# Design review: a minibinder against a Methanosarcinaceae pathogenicity locus protein

The target was a Methanosarcinaceae protein annotated as a pathogenicity locus, and the sequence used may be one domain of it.

Target sequence: MSGSKKEETLKELMQMPGFGKKSAEQLWDLGIRSISELKERDPELMYLELIDLRGRHIDRCVLYGFREAVYYASHKNPEPDLLKWWNWSDKNMEKKKNEKK

The starting minibinder, 85 residues long: SEYEEFKDFIEELKEEQGLTSEEAFVSILANQDFNKEEQEVMIELLQDELGLSKKQAKEVIKFVVENEDKDTKEDLKKMFKKFLN

The site on the target combined aromatic and nonpolar side chains (Cys61, Val62, Tyr64, Trp85, Trp86) with charged ones (including Asp59, Lys84 and Lys91) and the stretch from Gly20 to Ser23. The binder met it mainly with helix 1, helix 2 and the following loop.

All structures and binding effects described here were predicted, not measured. Each mutant carried one swap in the binder and was compared with the template, the best design up to that point.

## 1. Glutamate 5 to lysine

Swapping glutamate 5 to lysine in helix 1 was predicted to be harmful. Glu5 had formed a salt bridge with target Lys84 and a hydrogen bond to target Trp86, against which it also packed. The lysine only grazed the target, and its positive charge probably sat poorly near Lys84.

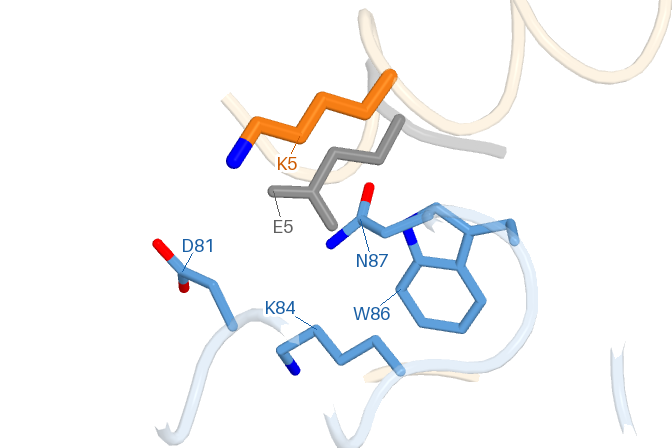
Glutamate 5 to lysine, with the old side chain in gray, the new one in orange, and target Asp81, Lys84, Trp86 and Asn87 in blue. Each close-up shows one of several predicted models, with close polar atoms joined by dashes; the text goes by what most predictions agree on, which may be fewer bonds.

## 2. Glutamate 2 to leucine

The modelled interface improved with glutamate 2 to leucine, and this mutant became the template. At the start of helix 1, the glutamate had hardly reached target Trp86, whereas leucine packed against it. A nonpolar side chain suits an indole ring, which plausibly outweighed the loss of binder Glu12's hydrogen bond to the backbone of target Asp90.

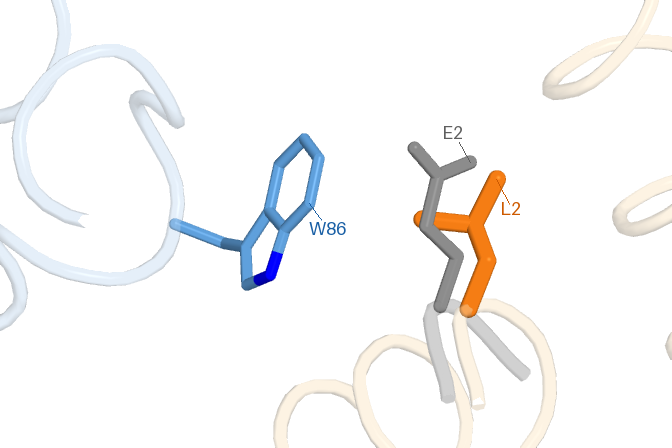
Glutamate 2 to leucine, beside target Trp86.

## 3. Glutamine 32 to leucine

Glutamine 32 to leucine, in the loop after helix 2, was predicted to be tolerated without benefit and was not kept. Leucine stayed against target Trp85 and replaced a hydrogen bond to the backbone of target Cys61 with packing. Elsewhere the binder gained hydrogen bonds to target Gly18, Lys22 and Asp90, while binder Asp33 lost one to target Ser23. These changes may have cancelled out.

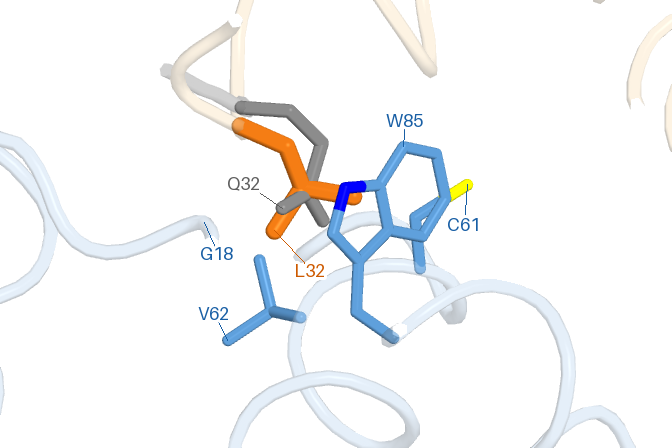
Glutamine 32 to leucine, with target Gly18, Cys61, Val62 and Trp85.

## 4. Lysine 73 to tyrosine

The mutant carrying lysine 73 to tyrosine, in helix 5, was inferior by the score. Lysine had made a salt bridge with target Asp59, which the uncharged ring merely brushed. Binder Ser27 picked up a hydrogen bond to the same aspartate, apparently too little to replace the charge pair.

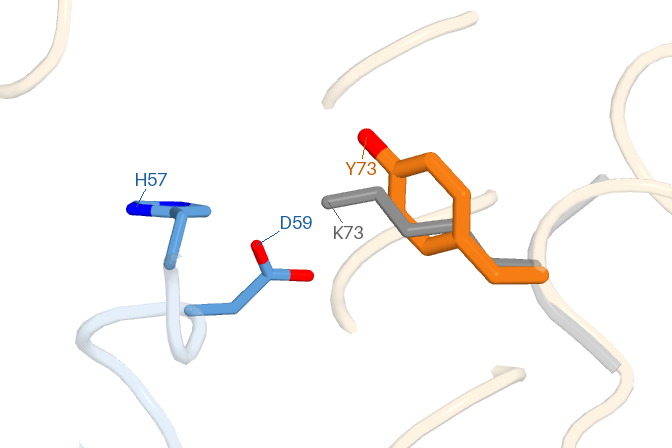
Lysine 73 to tyrosine, near target His57 and Asp59.

## 5. Glutamate 12 to arginine

Changing glutamate 12 to arginine in helix 1 was predicted to be harmless, and the template stayed as it was. Hydrogen bonds to target Ser89 and the backbone of target Lys91 disappeared, as did binder Phe9's contact with Ser89. Arginine still lay against Lys91 despite their like charges. The contacts did not explain why this cost so little.

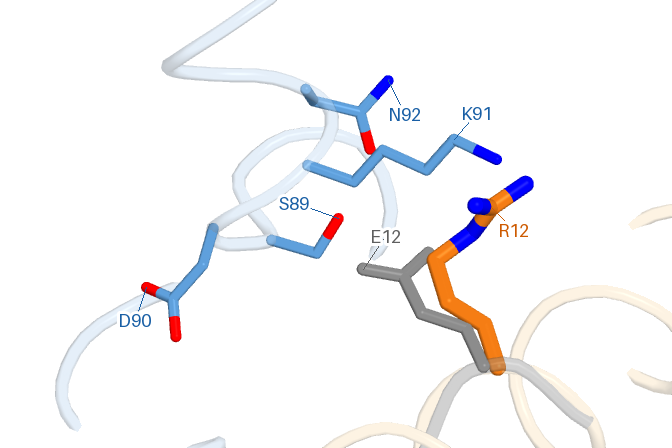
Glutamate 12 to arginine, with target Ser89, Asp90, Lys91 and Asn92.

## 6. Glutamine 32 to methionine

Glutamine 32 to methionine was predicted to be advantageous and joined Leu2 in the template. Methionine gave up the hydrogen bond to the backbone of target Cys61 and packed against target Cys61 and Trp85. The backbones of binder Ala30, Asn31 and Asp33 gained hydrogen bonds to target Lys22, Ser23 and Gly18, respectively, while Asp33 lost bonds to target Gly20 and Ser23.

Leucine had reached the same packing partners with no benefit, so nonpolar character alone was not the explanation. The flexible, unbranched methionine may have fitted the space better.

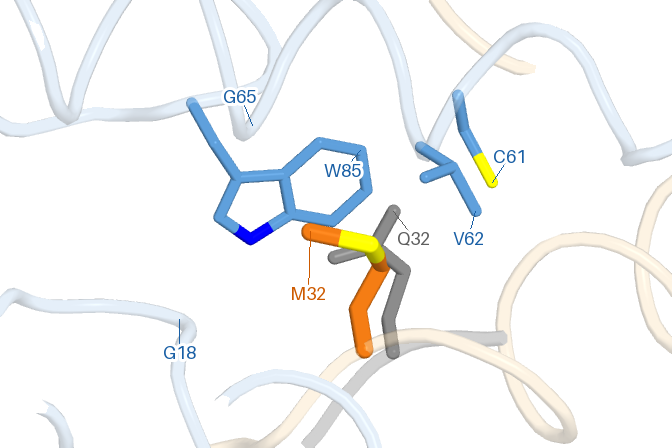
Glutamine 32 to methionine, among target Gly18, Cys61, Val62, Gly65 and Trp85.

## 7. Glutamate 38 to tyrosine

With glutamate 38 to tyrosine in helix 3, the modelled interface deteriorated. Both side chains rested on target Trp86, so the ring found no new partner. Target Cys61 gained contact with binder Phe9 and Leu13 but lost it with binder Asn31, and a backbone hydrogen bond between binder Glu68 and target Lys22 disappeared. The added bulk may have shifted how the binder sat.

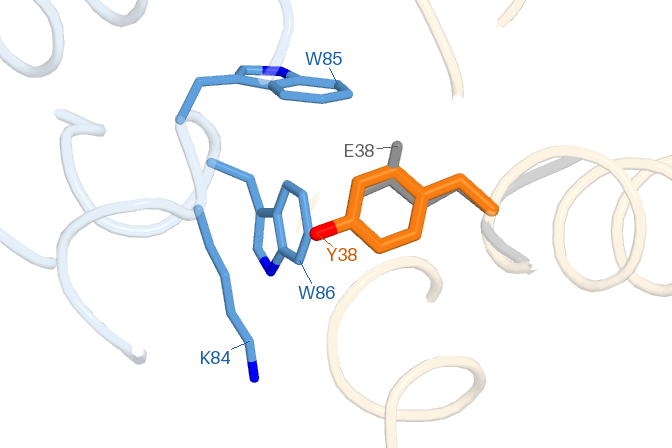
Glutamate 38 to tyrosine, beside target Lys84, Trp85 and Trp86.

## 8. Alanine 30 to threonine

Alanine 30 to threonine, in helix 2, was level with the template by the score and was set aside. The hydrogen bond to target Lys22 survived, as befits one made by the backbone. Packing against target Cys61 passed from binder Asn31 and Met32 to binder Phe9 and Leu13. The binder also gained a hydrogen bond to target Asp59 and lost one to target Ser23, seemingly an even trade.

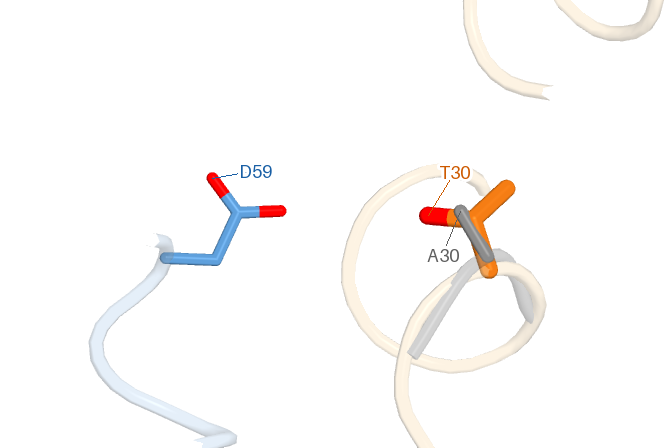
Alanine 30 to threonine, shown with target Asp59.

## 9. Glutamate 15 to leucine

The swap of glutamate 15 to leucine in helix 1 was predicted to be neutral and was not carried forward. Glutamate had only skimmed target Lys91, and leucine made no lasting contact. There seemed to be no nonpolar surface within its reach.

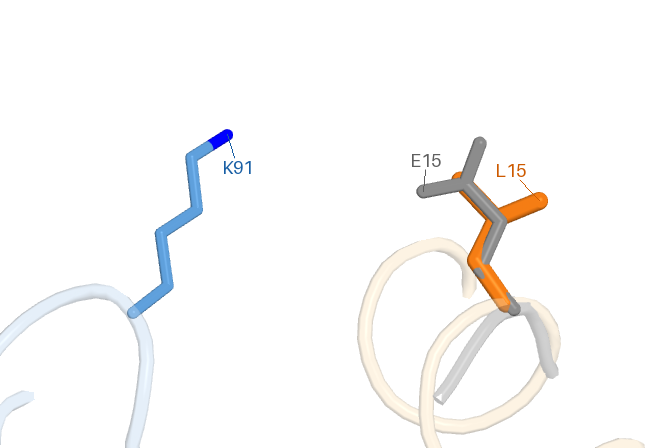
Glutamate 15 to leucine, shown with target Lys91.

## 10. Phenylalanine 9 to leucine

Phenylalanine 9 to leucine, in helix 1, was predicted to be helpful and entered the template alongside Leu2 and Met32. Leucine kept the packing against target Tyr64, Trp85 and Trp86 but no longer reached target Ser89. Binder Ile28 now met target Cys61, and binder Glu12 regained its hydrogen bond to the backbone of target Asp90, though this brought like charges close. Binder Asp33 lost contact with target Phe19, and binder Glu68 lost its backbone bond to target Lys22. The smaller side chain may have let the helices settle more snugly against the aromatic patch.

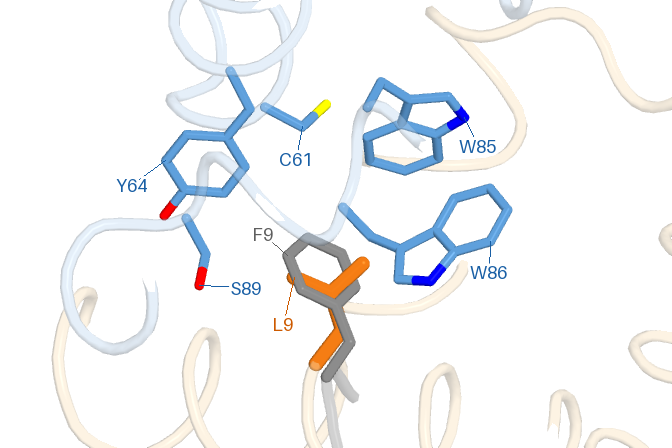
Phenylalanine 9 to leucine, among target Cys61, Tyr64, Trp85, Trp86 and Ser89.

## 11. Glutamate 15 to glutamine

The modelled interface held steady with glutamate 15 to glutamine, so the template was retained. By this stage Glu15 formed a salt bridge with target Lys91, and glutamine substituted a hydrogen bond. The charge therefore appeared dispensable, consistent with the earlier tolerance of leucine.

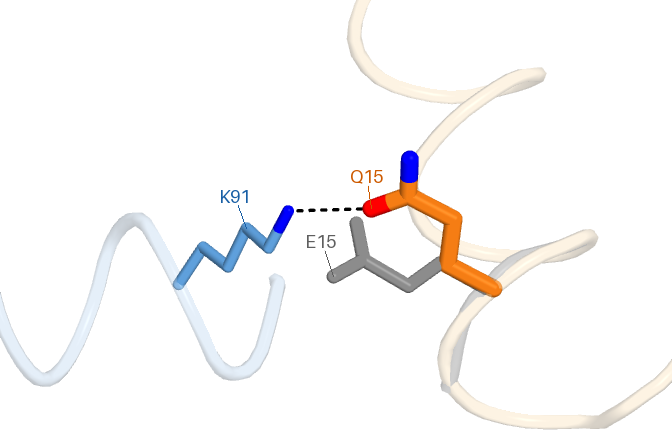
Glutamate 15 to glutamine, next to target Lys91.

## 12. Glutamate 5 to lysine

Made on the updated template, glutamate 5 to lysine was again predicted to be damaging. This time lysine packed against target Trp86, and binder Asp33 regained contact with target Phe19. Neither appeared to offset the reversed charge and the loss of the salt bridge to target Lys84 and the hydrogen bond to Trp86.

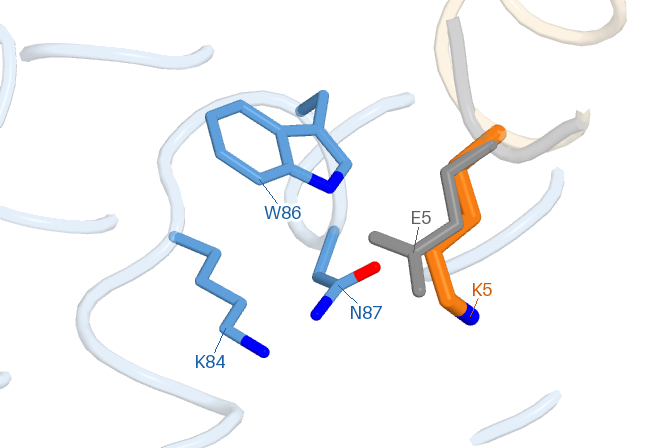
Glutamate 5 to lysine, with target Lys84, Trp86 and Asn87.

## 13. Threonine 72 to isoleucine

Threonine 72 to isoleucine, in helix 5, was predicted to be harmless but was not adopted. Threonine had made only glancing contact with target Lys22, and isoleucine had no consistent partner, suggesting a position at the margin of the interface.

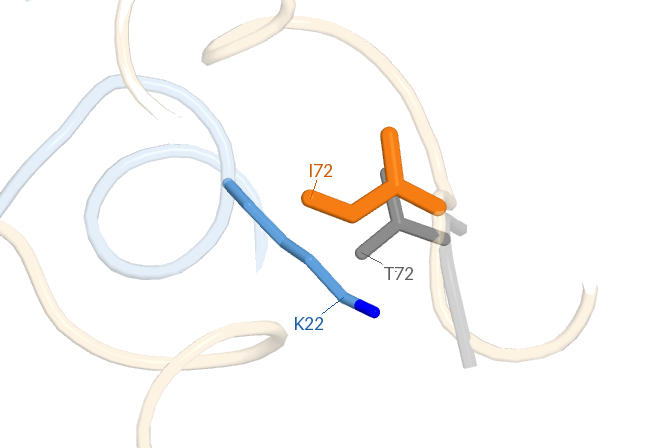
Threonine 72 to isoleucine, shown with target Lys22.

## 14. Glutamate 38 to glutamine

By the score, glutamate 38 to glutamine was neither superior nor inferior, and the template stood. Glutamine lay against target Trp86 just as glutamate had. Taken with the tyrosine mutant, this suggested that size and shape mattered more here than charge.

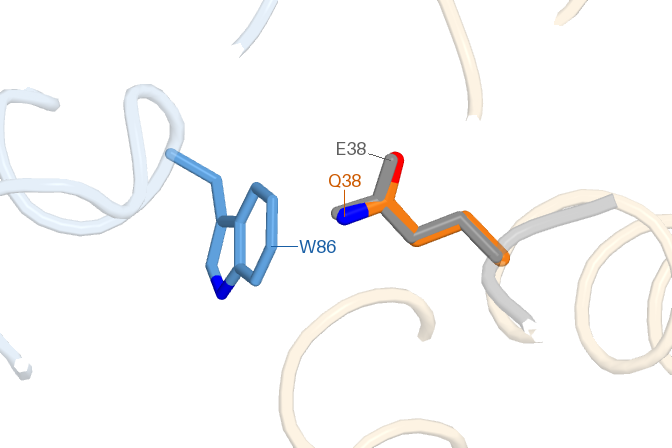
Glutamate 38 to glutamine, beside target Trp86.

## 15. Glutamate 5 to aspartate

Shortening glutamate 5 to aspartate was predicted to be tolerated, leaving the template unchanged. Aspartate lost the salt bridge to target Lys84 but kept the hydrogen bond to target Trp86 and packed against it, while binder Asp33 regained target Phe19. The bridge itself thus seemed optional. Lysine more likely suffered from its positive charge or its inability to accept a hydrogen bond from the indole.

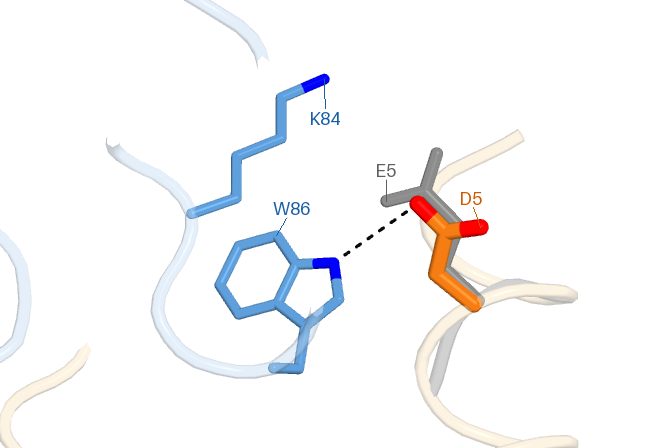
Glutamate 5 to aspartate, with target Lys84 and Trp86.

## 16. Serine 27 to proline

Serine 27 to proline made the modelled interface deteriorate and was discarded. Proline touched target Asp59 as serine had, but packing was lost between binder Gln17 and target Arg60, and between binder Ile28 and target Cys61. Proline lacks the backbone amide hydrogen that a helix uses, so it may have distorted helix 2.

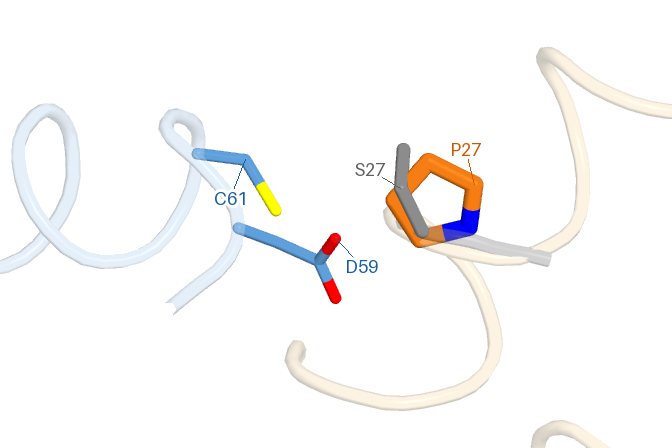
Serine 27 to proline, near target Asp59 and Cys61.

## The final design

The best design was mutant 10, which combined glutamate 2 to leucine, glutamine 32 to methionine and phenylalanine 9 to leucine. It was far superior to the start by the score, and its interface was predicted with confidence.

Final sequence: SLYEEFKDLIEELKEEQGLTSEEAFVSILANMDFNKEEQEVMIELLQDELGLSKKQAKEVIKFVVENEDKDTKEDLKKMFKKFLN

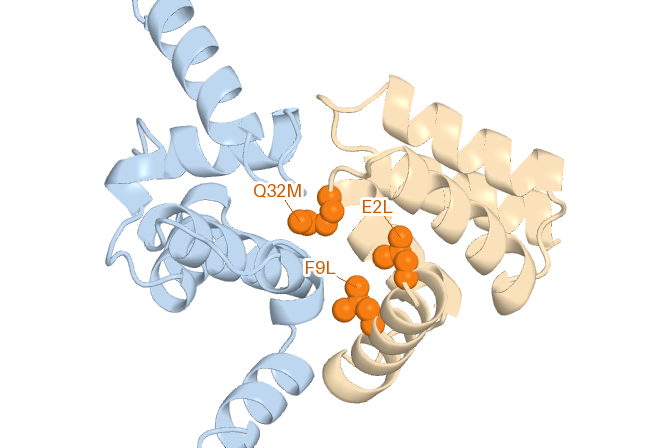
The final complex, with the target in pale blue, the binder in pale orange and the side chains that differ from the start as orange spheres.

## What this target wants from a binder

The predictions favored well-fitted nonpolar side chains around the target's tryptophans: binder Leu2 on target Trp86, binder Leu9 against target Tyr64, Trp85 and Trp86, and binder Met32 against target Cys61 and Trp85. Shape appeared to count, since leucine surpassed phenylalanine at position 9 but brought no gain at 32.

Around that core, they favored an acidic hydrogen-bond acceptor at binder position 5, facing target Trp86, and a lysine at 73 to pair with target Asp59. Binder positions 12, 15, 30 and 72 accepted the swaps tried without benefit, and 38 took glutamate or glutamine. The predictions argued against lysine at 5, tyrosine at 38 or 73, and proline at 27 in helix 2.